Student: A tryptophan sits among the helices at this site on a nucleotidyltransferase from the Terrabacteria group, facing an 87-residue minibinder.

The target is: MRNDSERIRDIRECIEKIEKYSVRGKKEFYEDELIQTWIIHNLQIIGEASRATSEEFKAKYPQVLWLKIADFRNLLVHEYFRVDLGIVWEIVENELPKLKQQINDILRDI

The starting binder is: SEEEEAEKELIELLKGVSDKLTDKKIQYIINLVKSDPNAAKIFKELKKILEKLKKSGLSPEFIIAAFMLAVARILGVDFDPEEFRRQ

Predicted structure:
Amino acid sequence: MRNDSERIRDIRECIEKIEKYSVRGKKEFYEDELIQTWIIHNLQIIGEASRATSEEFKAKYPQVLWLKIADFRNLLVHEYFRVDLGIVWEIVENELPKLKQQINDILRDI
Amino acid sequence: SEEEEAEKELIELLKGVSDKLTDKKIQYIINLVKSDPNAAKIFKELKKILEKLKKSGLSPEFIIAAFMLAVARILGVDFDPEEFRRQ
């Protein structure tokens, strides 16, 4: 059973795995199915870690949108074969940079 | 054996997906599954997944990518795109 600190480290690791390929840009993401499924896979793991993190821990960091992040696992599972790539890229571009900063701040605090 | 039959069937299905899915890549996948104590069950599960993907109308490239995601989830391993392409 993983503790909350380990789950936060998992989230950072998954963000870094996503960034390895997302820094190549939107065009490469749309044209490379392995990059698409890699990013989707890591978003699912982030969502699962957010869901599994304790309510006590989450209450200490209310600036993190834990429920929105947890929904990554639900959306991605349902749309496994017919995922809307625009939604995935929007998460990568518009949400992950802020989340990464928040996660790094948490890891410095604990 | 049941495991050997399931393995052979999965190999034949994989060969039919795309020329980009080379014999070397196929063998890499097969070796990962064989290292698992539940290999026979996993081969059968992966065969079912691949059959569905091949009927889906998806491009060969997406079928490979979705199949690799399924392998990663079932085996608990990572399939980094660059690492897979080097196989």

Tutor: Every structure and outcome here is computed, and no experiment supports these judgments of binding.

Student: What happens with methionine in place of Ala72, on the binder's fourth helix, where alanine has no lasting target contact?

Tutor: The mutant is a far better predicted binder and becomes the running best. Met72 rests against the target's His41, so its longer side chain probably spans a gap that alanine leaves open.

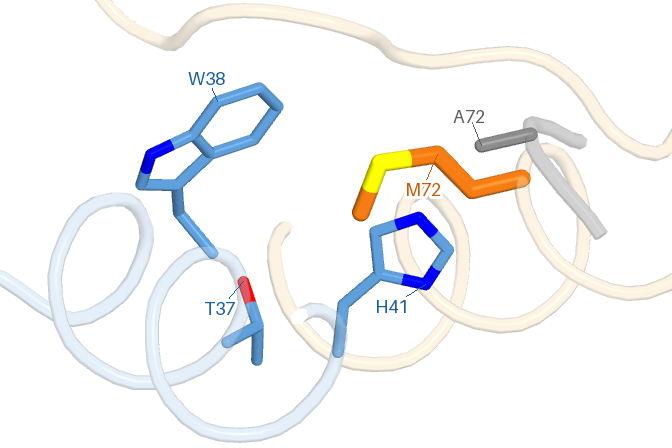
Methionine (orange) in place of Ala72 (gray), with target residues Thr37, Trp38 and His41 (blue). The close-ups each come from a single predicted structure, whose polar contacts are dashed; some don't hold up in repeat predictions, and the text doesn't count them.

Student: And tyrosine in place of Ile49, a third-helix residue also lacking steady contact?

Tutor: It is predicted to be tolerated, without gain, so isoleucine stays. Tyrosine finds no stable partner on the target either.

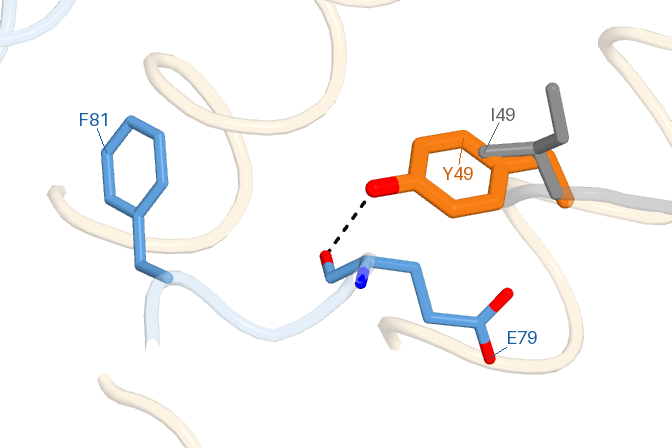
Tyrosine in place of Ile49, with target Glu79 and Phe81.

Student: What about leucine in place of Met72, which meets the target's His41?

Tutor: That scores far below the running best, with no reliable bound arrangement. Both residues are hydrophobic, but branched leucine may lack methionine's reach and flexibility.

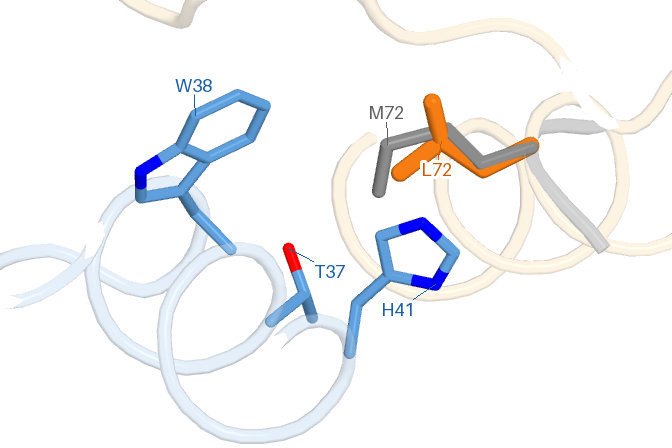
Leucine in place of Met72, with target Trp38 and His41.

Student: The binder's Pro81, in its fifth helix, nestles against target Tyr21, Leu34, Ile35 and Trp38. What if valine takes its place?

Tutor: It is expected to reduce affinity sharply. No convincing complex emerges, perhaps because proline's compact ring both fits this hydrophobic patch and restrains the backbone.

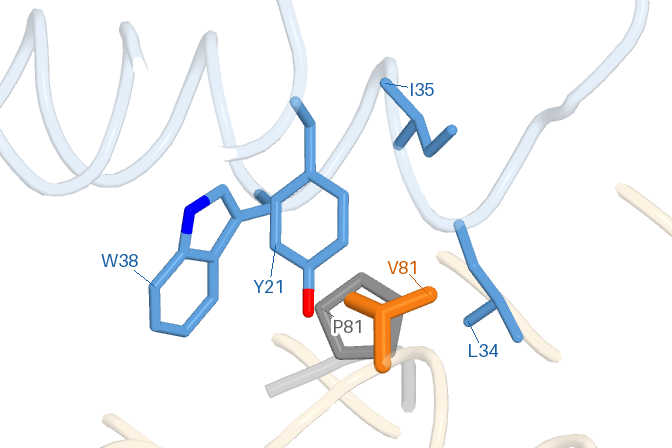
Valine in place of Pro81, with target Tyr21, Leu34, Ile35 and Trp38.

Student: And valine in place of Asp80? That loop residue forms a salt bridge with target Lys20, hydrogen-bonds to Tyr21 and touches Trp38.

Tutor: This is predicted to be very damaging, leaving the binder's placement uncertain. Valine can make neither polar interaction, a likely cause.

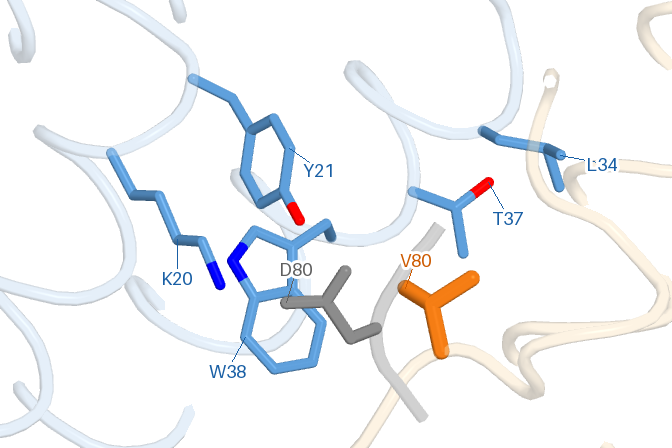
Valine in place of Asp80, with target Lys20, Tyr21 and Trp38.

Student: How about lysine in place of Phe62, which leans on the target's Glu33 from the fourth helix?

Tutor: It scores far above the running best and is carried forward. Lysine keeps that packing and adds a salt bridge to Glu33, plausibly suiting an acidic neighbour better than an aromatic ring does. Binder Ala65 and Ala66 now touch target Tyr80, with Ala66 leaving target Phe81.

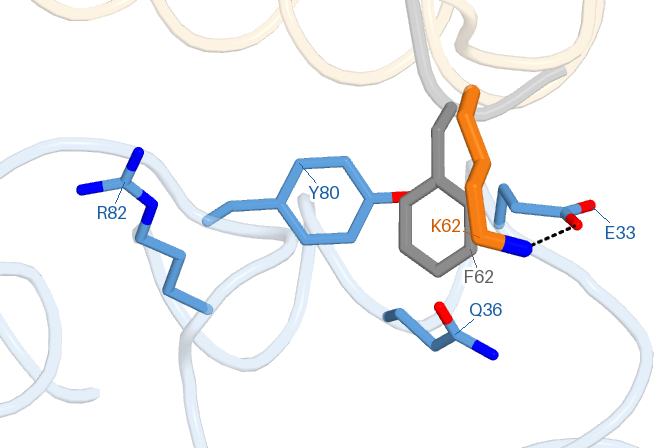
Lysine in place of Phe62, with target Glu33 and Tyr80.

Student: Suppose we combine tryptophan in place of Asp78, tyrosine in place of Pro81 and glutamine in place of Glu82. Asp78 pairs with target Lys17, Pro81 occupies the hydrophobic patch, and Glu82 pairs with target Lys20 and Arg24.

Tutor: The mutant is a far poorer predicted binder, with no dependable pose. Lost salt bridges and crowding could both contribute, but their effects cannot be separated.

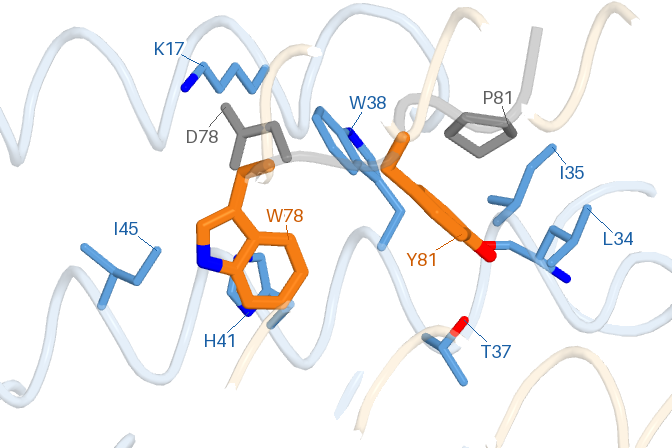
Tryptophan in place of Asp78 and tyrosine in place of Pro81, overlaid on the earlier pose, with target Lys17, Leu34 and Trp38.

Student: What of leucine in place of Asp80, the partner of target Lys20 and Tyr21?

Tutor: It is predicted to impair binding severely, and the complex is again uncertain. As with valine, hydrophobic surface seems no substitute for the carboxylate.

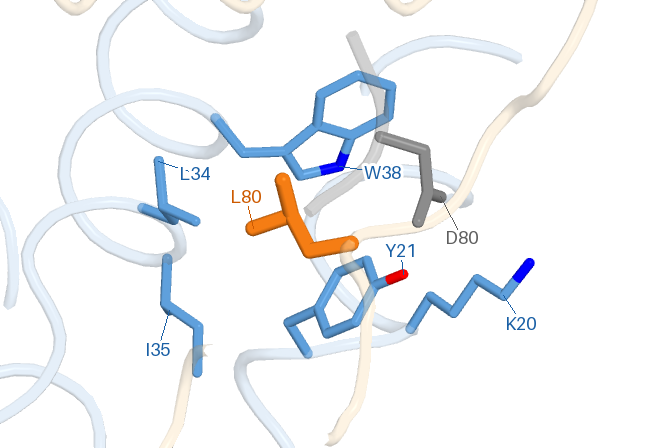
Leucine in place of Asp80, with target Lys20, Tyr21 and Trp38.

Student: And valine in place of Leu69, which reaches from the fourth helix to target Thr37, His41, Leu76 and Tyr80?

Tutor: The mutant scores far below the running best. Valine keeps Thr37 and picks up target Val77 but loses the others, suggesting that it is too short.

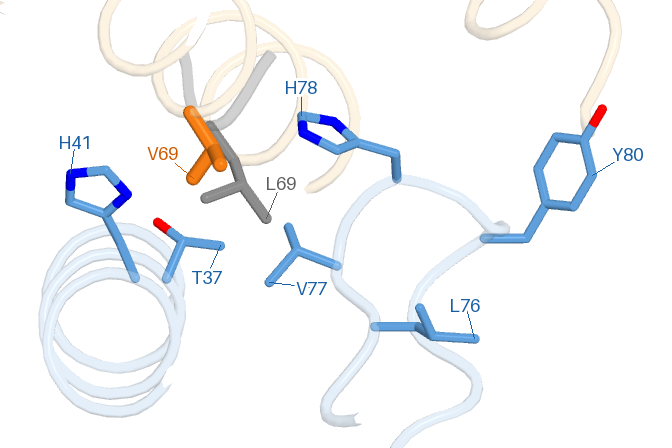
Valine in place of Leu69, with target Thr37, His41, Leu76 and Val77.

Student: What does phenylalanine do in place of Ala66, which touches target Tyr80?

Tutor: Predicted binding is about unchanged, so alanine stays. The ring meets target Thr37 and Phe81, while binder positions 65 and 66 let go of Tyr80. The gains and losses may cancel.

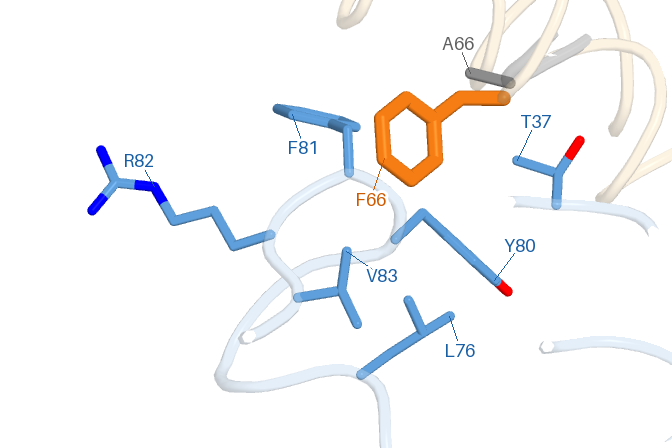
Phenylalanine in place of Ala66, with target Thr37, Tyr80 and Phe81.

Student: Consider leucine in place of Ala66, glutamate in place of Leu69 and isoleucine in place of Phe79. On the target, the alanine touches Tyr80, the old leucine touches Thr37, His41, Leu76 and Tyr80, and the loop phenylalanine grazes Trp38.

Tutor: Together they are expected to enhance affinity, and all three join the running best. Leu66 lies against target Leu76 and Phe81, Glu69 keeps Thr37 and Leu76, and Ile79 still only grazes Trp38. Binder Lys52 and Leu53 also reach Phe81. Enclosing that ring may help, though no single mutation can take the credit.

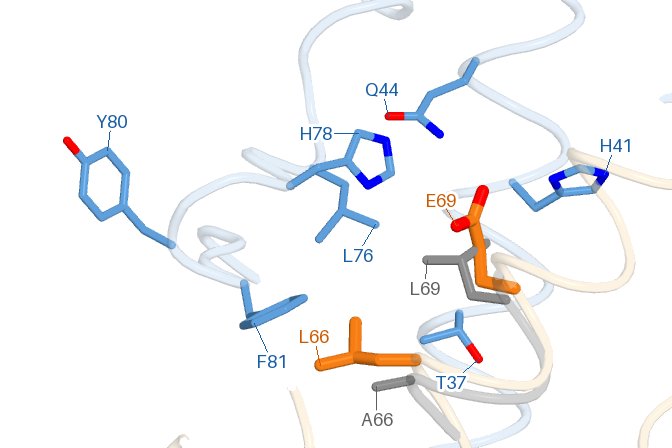
Glutamate in place of Leu69 and leucine in place of Ala66, with target Thr37, Leu76 and Phe81.

Student: And glutamate in place of Ser56, which brushes target Phe81 from the third helix?

Tutor: It scores about level with the running best, and serine stays. Glutamate's contact is just as faint, probably too peripheral to matter.

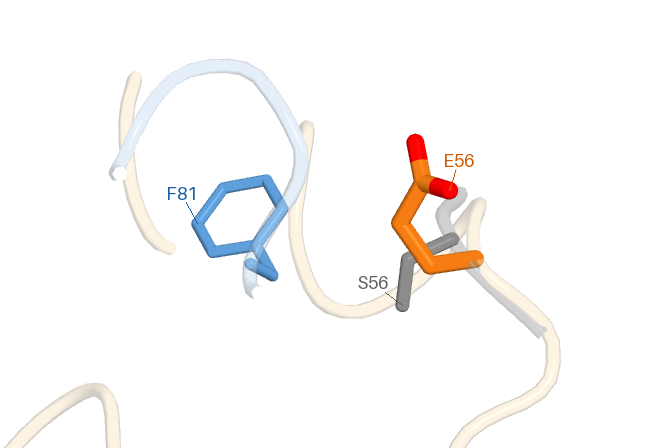
Glutamate in place of Ser56, with target Phe81.

Student: What about aspartate in place of Lys52, threonine in place of Ala65 and phenylalanine in place of Glu69? On the target, the lysine meets Phe81, the alanine Glu33, Leu34 and Thr37, and the glutamate Thr37 and Leu76.

Tutor: The combination is predicted to be strongly damaging. Asp52 loses contact, Thr65 gives up Leu34 and a backbone hydrogen bond to Thr37, and Phe69 meets target His41 and Val77 instead. Added bulk may unseat the helix, but the blame cannot be divided.

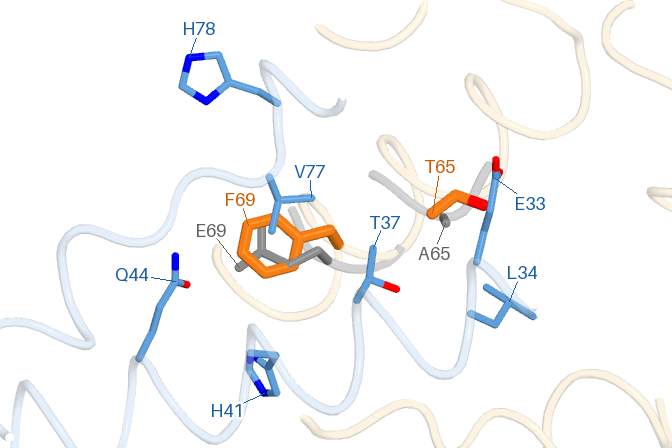
Phenylalanine in place of Glu69 and threonine in place of Ala65, with target Leu34, Thr37 and His41.

Student: How does isoleucine fare in place of Pro81, now against target Tyr21, Leu34 and Trp38?

Tutor: This mutant is a poorer predicted binder. Isoleucine keeps those partners and adds target Ile35, yet binder Leu66, Arg73 and Asp80 each lose some packing. Accommodating it may shift the wider interface.

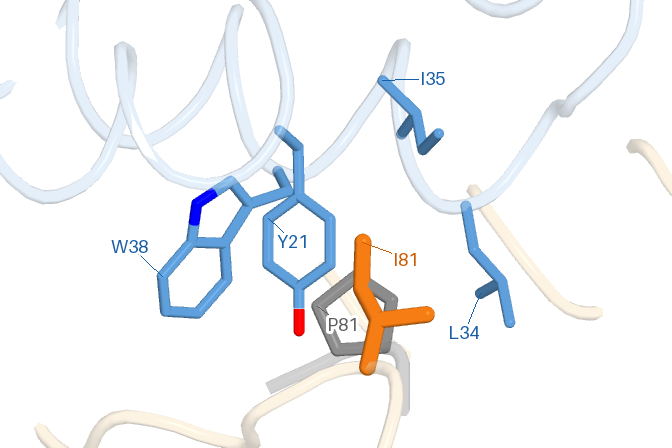
Isoleucine in place of Pro81, with target Tyr21, Leu34, Ile35 and Trp38.

Student: Take proline in place of Leu21, phenylalanine in place of Ile79 and tyrosine in place of Pro81. The binder's loop leucine has no steady target contact, Ile79 skims target Trp38, and Pro81 sits in its patch.

Tutor: Affinity is expected to fall steeply, and no trustworthy pose appears. Tyrosine may be too large here, though the new proline could also distort the binder.

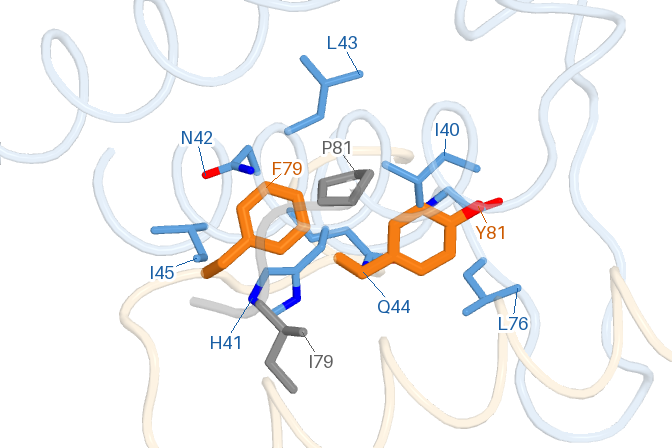
Tyrosine in place of Pro81 and phenylalanine in place of Ile79, overlaid on the earlier pose, with target His41, Gln44 and Leu76.

Student: And threonine in place of Met72, which now touches both Trp38 and His41 of the target?

Tutor: It scores far below the running best. Threonine keeps His41 but loses Trp38, while binder Lys52 and Leu53 leave target Phe81. As with leucine, reach seems to be lacking.

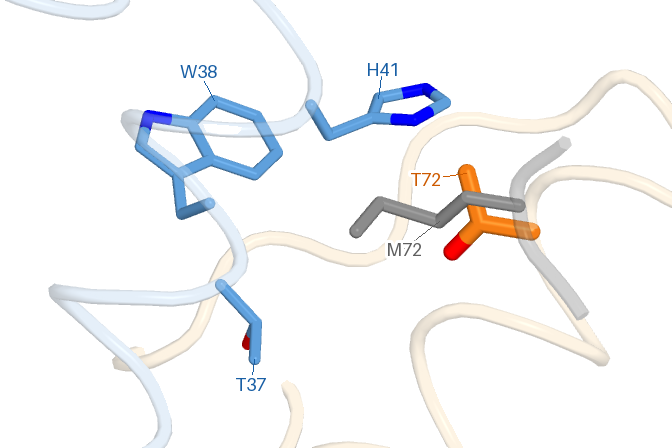
Threonine in place of Met72, with target Thr37, Trp38 and His41.

Student: Which design ranks highest overall?

Tutor: The one carrying Lys62, Leu66, Glu69, Met72 and Ile79, a far better predicted binder than the start: SEEEEAEKELIELLKGVSDKLTDKKIQYIINLVKSDPNAAKIFKELKKILEKLKKSGLSPEKIIALFMEAVMRILGVDIDPEEFRRQ

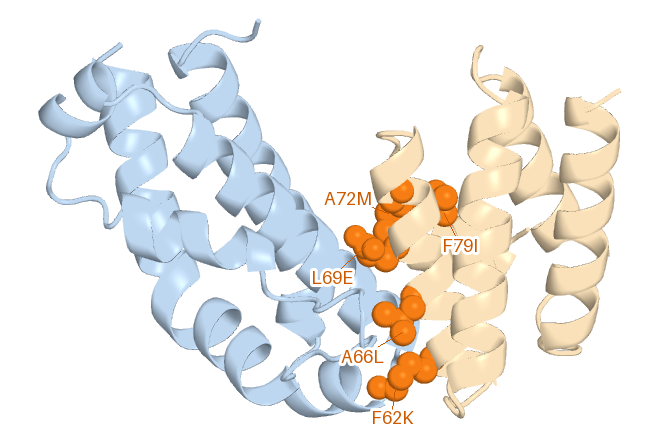
The final complex, with the target pale blue, the binder pale orange and side chains that differ from the start as orange spheres.

Student: So what does this target want from a binder?

Tutor: Along the fourth helix, the predictions favor long, flexible methionine at 72 against target Trp38 and His41, and lysine at 62 beside target Glu33. With evidence only from combined mutations, they also favor small Ala65 against target Thr37, and Leu66 with Glu69 around target Leu76 and Phe81.

Further along the binder, they favor Asp80 for target Lys20 and Tyr21, and Pro81 in the patch formed by Tyr21, Leu34 and Trp38. Binder Asp78, Glu82 and Arg85 supply modelled salt bridges to target Lys17, Arg24 and Asp32, though none is varied alone. The predictions argue against shorter, branched residues at 72, valine at 69, hydrophobic residues at 80 and replacing Pro81, while the peripheral mutations at 49 and 56 offer little.